The target was dihydrofolate reductase from Lactobacillus.

Target sequence: MIRFIWAEDEDGCIGYRGALPWHLPADLKHFKELTSNHIIVMGRKTFDSFPGLLPKRKHIILSTNPILQRRYQDNSRVKVFSQIKQLKNWIEDHTEETIDIIGGAEVFKEFKDDVDVLEKTKIHHIFKCDTWMPELKYEDFKLVNSESHRPDENNKFDYDFLEYKRI

Starting minibinder sequence: MNLEEKIDELKEMIWLYVDDKELLEEIKTIFASEGKKALKKITPEERKDEKIQKKVMKELKEVFEELIKEAKKREKEKQ

Folding the sequences together gives this model.
């Protein structure tokens, strides 16, 4: 099963200068709850946005950087692919696993036709942005869950956790 | 995000790494203290400088990594 796990603003923004443009701790908690004990798939920039390897997750990284490949060649929690075809072949051999694609834009684009479940956080604000979520065919999906949240002491924006399943 | 928000974001990322609730709160408290110390070393004007922000965040990321390493060791000792 392939899932997309991401947060975006009203314009579909997912990043600015290699980082999220917002501070939303509730979304970090949601991300951990969704991805724990799953395979997580990401590009190099998304991998670099974390301060280290996440516990209880297998990290699958798409990168042409040979230093990254060598650095993690002996780490059972990390696998680096330099080519999208290799990554897609690997995913096809692991179809019984839950595979969470967590970004960035290029990785989402490569799997937009293969994804089964969308776990979207929609943030009701417009941020400064240089990276956007690729366009998805939402007509191919059904909204099956929606949780709306108002701002609180630690979370300064309105946001929704939205789950879509491919029809 | 401003520097204070960037520090707070890194603190909240501790949630991603630590499962034990008591240890999580302990580590977040220690990190928050180190963040306050780092902010006190610079002026309000310096807090807006991108080069200084990067230096502060690099130093705090090192603190983060050491705290997570200790936290994970202590979690294993409880198992």
């Amino acid at each position: 099963m392939i899932r997309f796990i991401w947060a975006e603003d009203e314009d579909g923004c997912i990043g600015y200068r290699g980082a999220l443009p917002w501070h939303l701790p509730a979304d970090l908690k949601h991300f951990k709850e969704l991805t724990s004990n799953h395979i997580i798939v990401m590009g190099r920039k998304t991998f670099d946005s974390f301060p280290g390897l996440l516990p209880k997750r297998k990290h699958i990284i798409l990168s042409t950087n040979p230093i990254l490949q060598r650095r993690y060649q002996d780490n059972s929690r990390v696998k680096v692919f330099s080519q999208i075809k290799q990554l897609k072949n690997w995913i096809e051999d692991h179809t019984e696993e839950t595979i969470d694609i967590i970004g960035g834009a290029e990785v989402f684009k490569e799997f937009k036709d293969d994804v089964d479940v969308l776990e979207k956080t929609k943030i009701h604000h417009i941020f400064k942005c240089d990276t956007w979520m690729p366009e998805l065919k939402y007509e191919d999906f059904k909204l099956v869950n929606s949780e709306s949240h108002r701002p609180d002491e630690n979370n300064k924006f309105d946001y929704d956790f939205l789950e879509y399943k491919r029809i | 995000m401003n520097l204070e928000e960037k520090i707070d974001e890194l603190k909240e990322m501790i949630w991603l790494y630590v499962d034990d609730k008591e240890l999580l709160e302990e580590i977040k408290t220690i990190f928050a203290s180190e963040g306050k110390k780092a902010l006190k070393k610079i002026t309000p004007e310096e807090r807006k400088d991108e080069k200084i922000q990067k230096k502060v965040m690099k130093e705090l990321k090192e603190v983060f990594e050491e705290l997570i390493k200790e936290a994970k060791k202590r979690e294993k000792e409880k198992q």

All structures and binding outcomes described here were computed predictions, not laboratory measurements.

## Candidate 1: E65R

E65, on the binder's third helix, only grazed the target's P51. Relative to the starting design, predicted binding improved with E65R, and this candidate became the baseline. The arginine formed a hydrogen bond to the backbone of P51, while binder K61 lost its contact with that proline. A long side chain able to donate hydrogen bonds probably suited this stretch of backbone better than glutamate did.

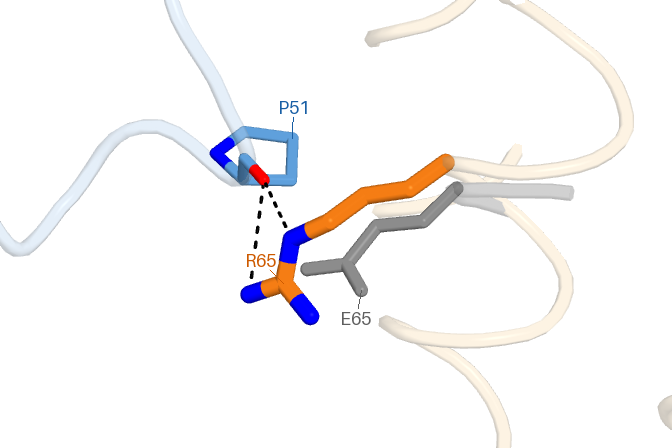
E65R beside P51, with the old side chain in gray, the new one in orange and the target residue in blue. Each close-up shows one of several predicted models, with close polar atoms joined by dashes; only those that persist from model to model count as bonds in the text.

## Candidate 2: L16V

L16, on the binder's first helix, nestled against target L28, F50 and L54, and its backbone hydrogen-bonded to R57. Of the baseline and the L16V variant, the better predicted binder was the baseline. Valine kept the backbone bond but lost the packing, and binder M13 shifted from target P51 to L28 and F50. The shorter side chain apparently could not fill this hydrophobic site.

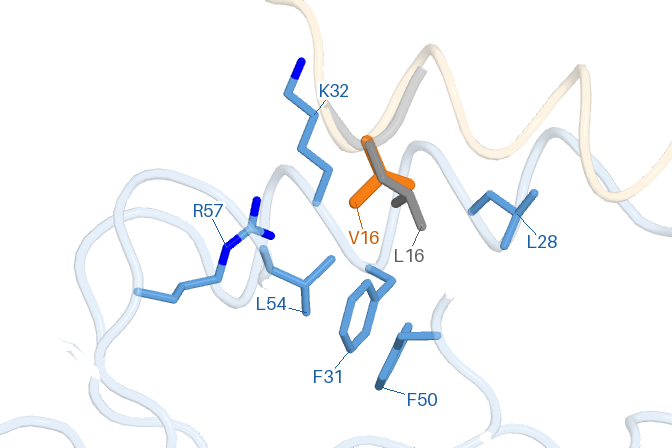
L16V among target L28, F31, K32, F50, L54 and R57.

## Candidate 3: L16M+Y17F

Next to binder L16 in its hydrophobic site, Y17 lay across target P51, G52, L54 and P55 and hydrogen-bonded to the G52 backbone. With L16M+Y17F on the binder, predicted binding was sharply down against the baseline. Methionine touched target L28, F31 and L54 but lost F50 and the bond to R57. Phenylalanine still covered the loop, without bonding to G52, and binder V18 lost its backbone bond to target K32. The missing hydrogen bonds may have mattered, but neither swap could be blamed alone.

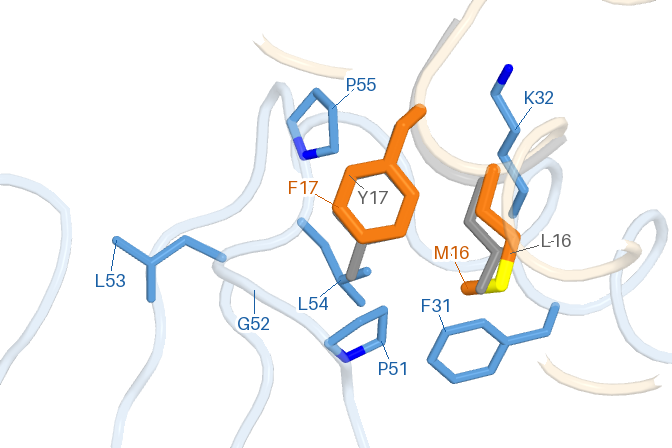
L16M+Y17F with target F31, K32 and the loop from P51 to P55.

## Candidate 4: L10G+E12L

On the binder's first helix, L10 rested on target P51, and E12 on target H23 and P25. Should the binder carry L10G+E12L, its affinity was predicted to fall far below the baseline's. The variant could not be placed reliably on the target, so its contacts were unknown. Glycine may have cost both packing and helix stability, although its effect was not isolated.

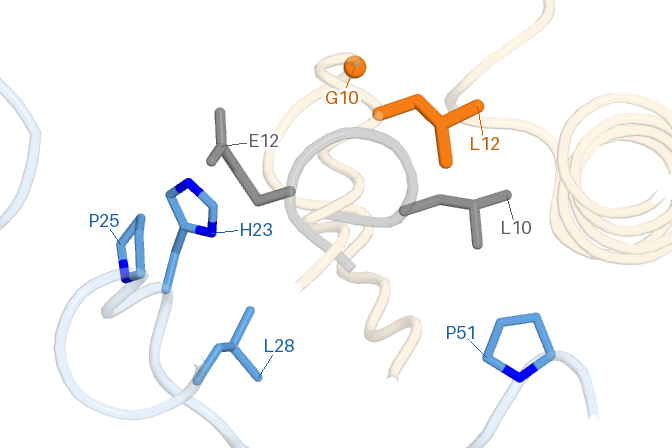
L10G+E12L laid onto the earlier design's pose, with target H23, P25, L28 and P51.

## Candidate 5: E12L+D19Y

Binder E12 leaned on target H23 and P25, while D19, in the loop after the first helix, formed salt bridges with target K32 and K56. Relative to the baseline, predicted binding remained about the same with E12L+D19Y, and the pair was not kept. Leucine added a contact with target L28. Tyrosine lay against target K32, S36, P55 and K56 and hydrogen-bonded to S36 and R57. These gains may have been offset by the loss of the salt bridges and of a hydrogen bond from binder D8 to target H23.

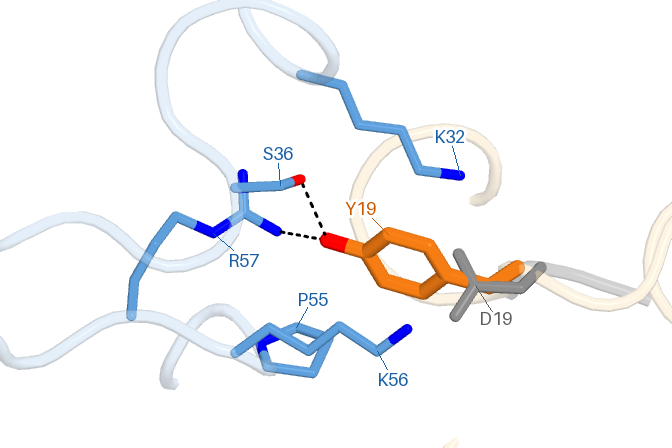
D19Y with target K32, S36, P55, K56 and R57.

## Candidate 6: L10A+E12F

In the baseline, binder L10 met target P51, and binder E12 met H23 and P25. Between that design and the L10A+E12F variant, the baseline was predicted to bind better. Alanine made no lasting contact, whereas phenylalanine kept H23 and P25 and reached target N154. Binder W15 traded its packing on target K32 for P25. Both candidates that shortened L10 fared worse, suggesting that its bulk mattered, though each also altered position 12.

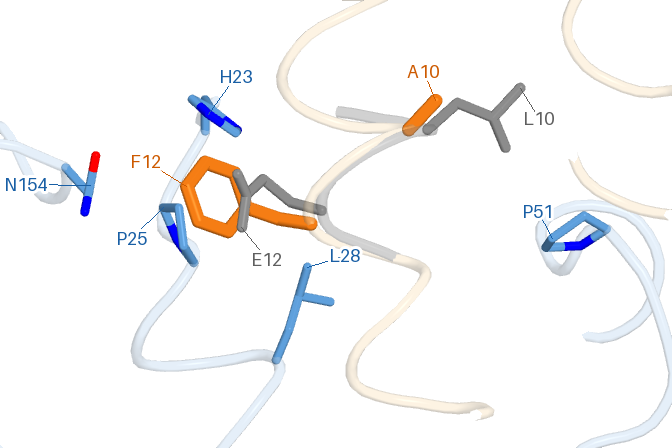
L10A+E12F with target H23, P25, L28, P51 and N154.

## Candidate 7: L16R

The side chain of binder L16 sat among target L28, F50 and L54. L16R on the binder sent predicted binding far below the baseline. No dependable arrangement of the complex emerged. The likely difficulty was burying a long, charged side chain among nonpolar residues that could not replace the water around it.

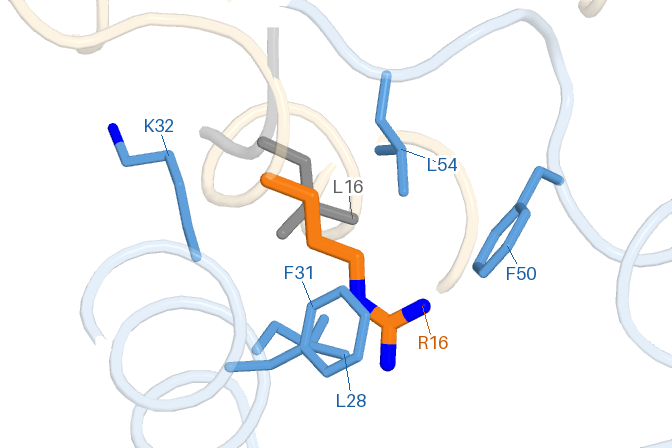
L16R with target L28, F31, K32, F50 and L54.

## Candidate 8: E9I

E9, on the binder's first helix, touched target H23 and hydrogen-bonded to it. With the binder carrying E9I, affinity was predicted to rise, and the swap joined E65R in the baseline. Isoleucine stayed against H23 without the hydrogen bond. Binder D8 also settled against H23, and binder M1 against target P21 and W22. An uncharged residue at position 9 may have allowed a closer fit to this target loop.

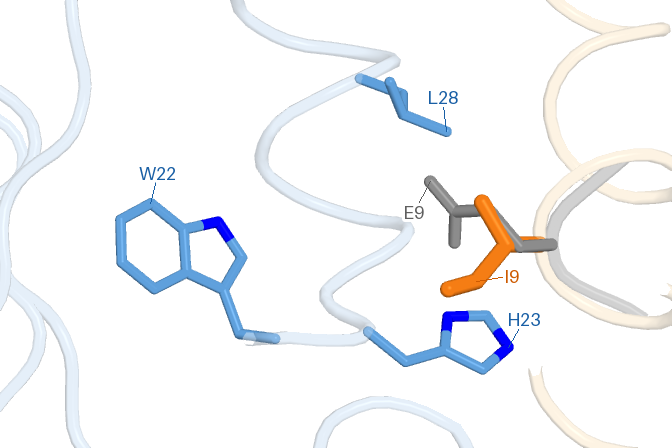
E9I with target W22, H23 and L28.

## Candidate 9: L16Q

In the new baseline, binder L16 still contacted target L28, F50 and L54. Relative to that design, modelled binding deteriorated greatly with L16Q. Glutamine hydrogen-bonded to target R57 and the L28 backbone and touched K32 and L54, but no longer packed against L28 or F50. The added polar bonds seemed a poor exchange for leucine's hydrophobic fit.

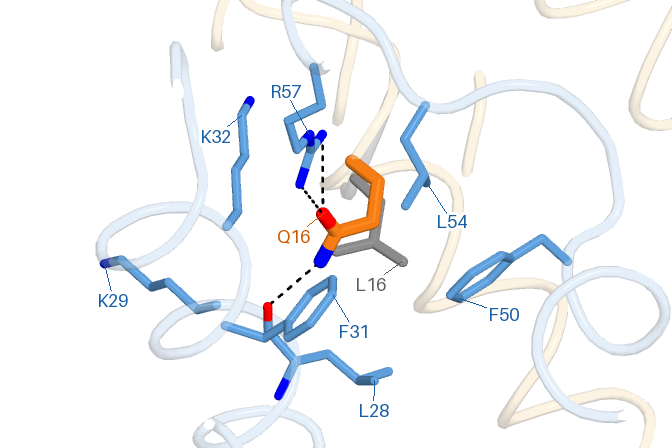
L16Q with target L28, K32, F50, L54, R57 and their neighbors.

## Candidate 10: K72I

K72, on the binder's third helix, made only glancing contact with target P55. Of the baseline and the K72I variant, neither was clearly the better predicted binder, so lysine stayed. Isoleucine likewise just brushed P55. Elsewhere, binder M13 gained target F50, and binder M1 lost W22. Position 72 was probably too peripheral for a hydrophobic side chain to bury much surface.

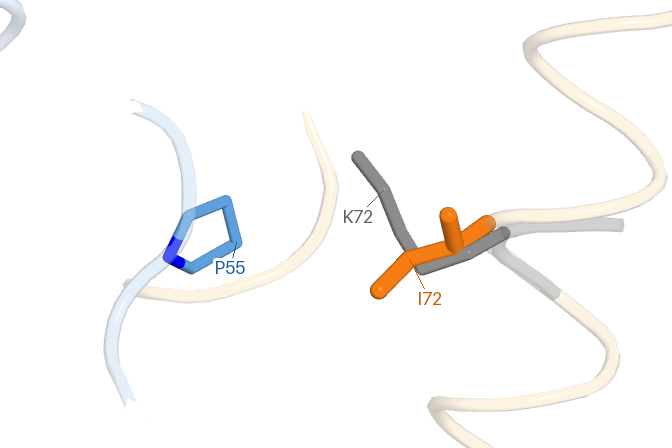
K72I near target P55.

## Candidate 11: I9H+W15G

Binder I9 rested on target H23, while binder W15 lay against target K29 and K32 and bonded to K32 through its own backbone. With I9H+W15G on the binder, predicted binding was up against the baseline, and both swaps were carried forward. Histidine restored a hydrogen bond to H23 and packed against both H23 and target L28. Glycine gave up the tryptophan's packing but kept the backbone bond. Histidine plausibly helped by combining packing and hydrogen bonding without a negative charge, but the credit could not be assigned to either swap.

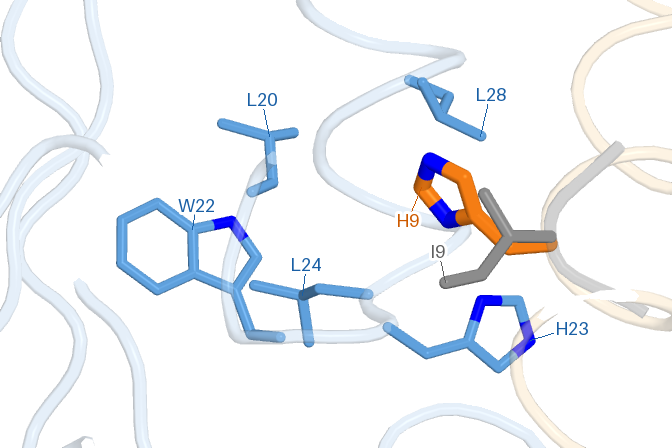
I9H with target L20, W22, H23, L24 and L28.

## Candidate 12: K72E

In this baseline, binder K72 had no persistent contact with the target. Should the binder carry K72E, its affinity was expected to hold steady, and the swap was not adopted. Glutamate found no partner either. Reversing the charge presumably mattered little because the side chain lay outside the interface.

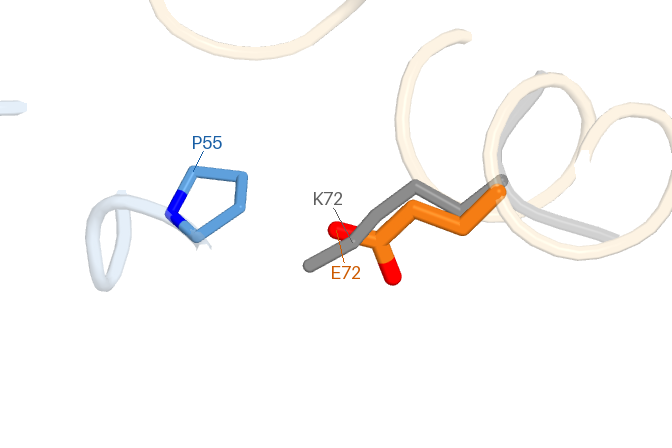
K72E with target P55.

## Candidate 13: Y17M

Binder Y17 covered the target loop from P51 to P55 and hydrogen-bonded to the G52 backbone. Compared with the baseline, predicted binding deteriorated with Y17M. Methionine touched only P51, and binder R65 lost its bond to that residue's backbone. A slim, flexible chain apparently could not replace the broad ring and its hydroxyl.

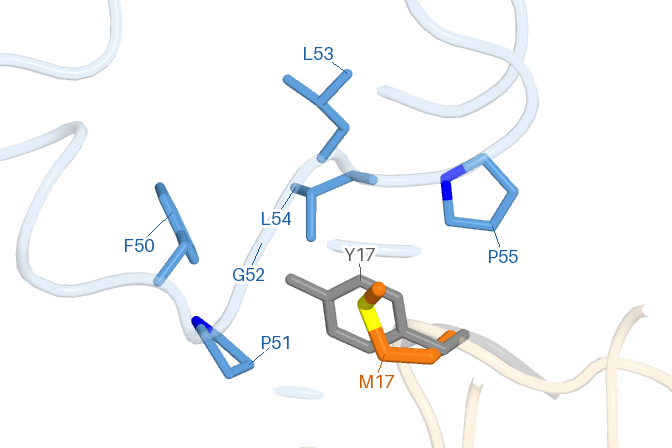
Y17M beside the target loop from F50 to P55.

## Candidate 14: Y17W

The ring of binder Y17 spanned target P51 through P55, with a hydrogen bond to G52. Between the baseline and the Y17W variant, the prediction favored neither, and tyrosine was retained. Tryptophan covered the same residues and bonded to the backbone of target L53 instead, although binder L16 lost contact with F50. The loop seemed to accept another aromatic side chain that could donate a hydrogen bond.

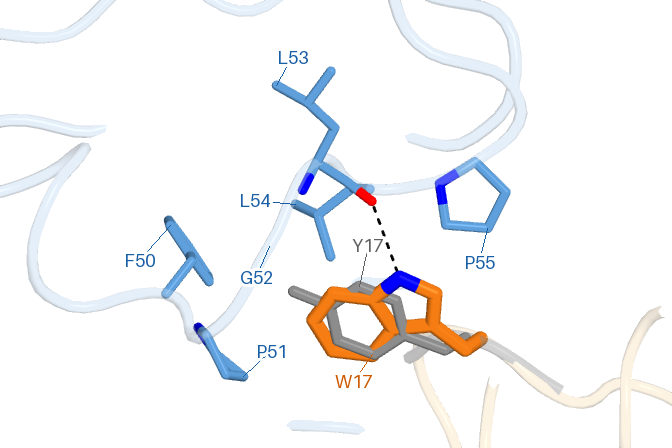
Y17W beside target residues F50 through P55.

## Candidate 15: V18D

V18, in the loop after the binder's first helix, met the target through a backbone hydrogen bond to K32. V18D on the binder brought predicted binding steeply down from the baseline. Aspartate kept that bond, but farther away binder M1 lost target W22 and H23, and binder D8 lost its bond to H23. The local contacts did not explain the drop. A charge here may have disturbed the binder's own packing and shifted the first helix.

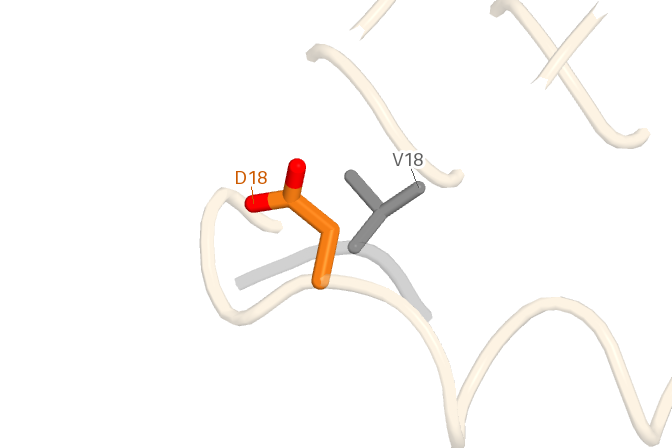
V18D, with no target residue close enough to be drawn.

## Candidate 16: D19R

Binder D19 paired its negative charge with target K32 and K56. With the binder carrying D19R, affinity was predicted to fall below the baseline's. The salt bridges vanished, arginine sat near the positive K56, and the backbone bonds from binder L16 to target R57 and from binder V18 to target K32 were lost. Since neutral tyrosine had been tolerated here alongside E12L, charge repulsion probably added to the cost of losing the bridges.

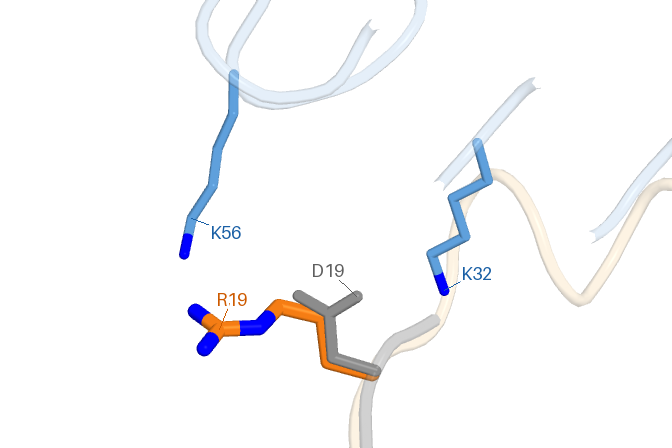
D19R with target K32 and K56.

## Candidate 17: Y17N

Binder Y17 lay along target P51 to P55, anchored to the G52 backbone. Relative to the baseline, computed binding deteriorated severely with Y17N. Asparagine reached only P55 and made no bond to G52. Although able to donate hydrogen bonds, it was probably too short to reach that backbone and too small to cover the loop.

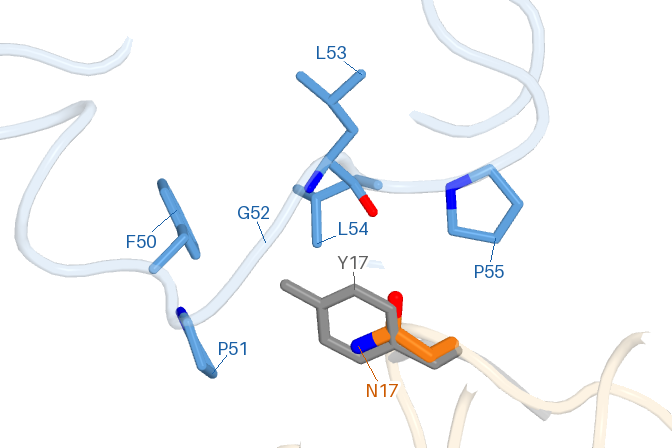
Y17N with the target segment from F50 to P55.

## What the target favored

The best design overall was candidate 11, which differed from the start by E9H+W15G+E65R and was predicted to bind far better.

Final sequence: MNLEEKIDHLKEMIGLYVDDKELLEEIKTIFASEGKKALKKITPEERKDEKIQKKVMKELKEVFRELIKEAKKREKEKQ

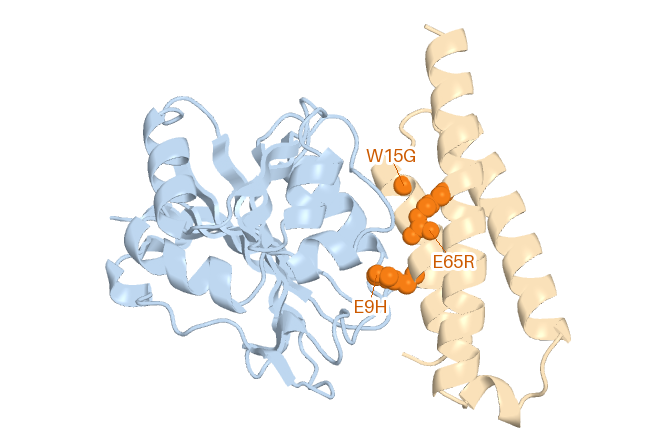
The whole final complex, with the target in pale blue, the binder in pale orange and the side chains that differ from the start as orange spheres.

The predictions favored an interface carried mainly by the binder's first helix. Position 16 called for leucine against target L28, F50 and L54, where smaller, polar and charged replacements all fared worse. Position 17 called for an aromatic hydrogen-bond donor, tyrosine or tryptophan, across the target loop from P51 to P55. Binder L10, M13 and F64 gathered around P51, and arginine at binder position 65 added a bond to its backbone.

Near target H23, the predictions preferred isoleucine to glutamate at binder position 9, and histidine did better still when accompanied by glycine at 15. Aspartate at binder position 19 complemented target K32 and K56, while position 72 tolerated both swaps tried. Besides disturbing the fit at 16 and 17, the changes that the predictions disfavored were a negative charge in place of V18, a positive charge at 19 and, less certainly, a shortened side chain at 10.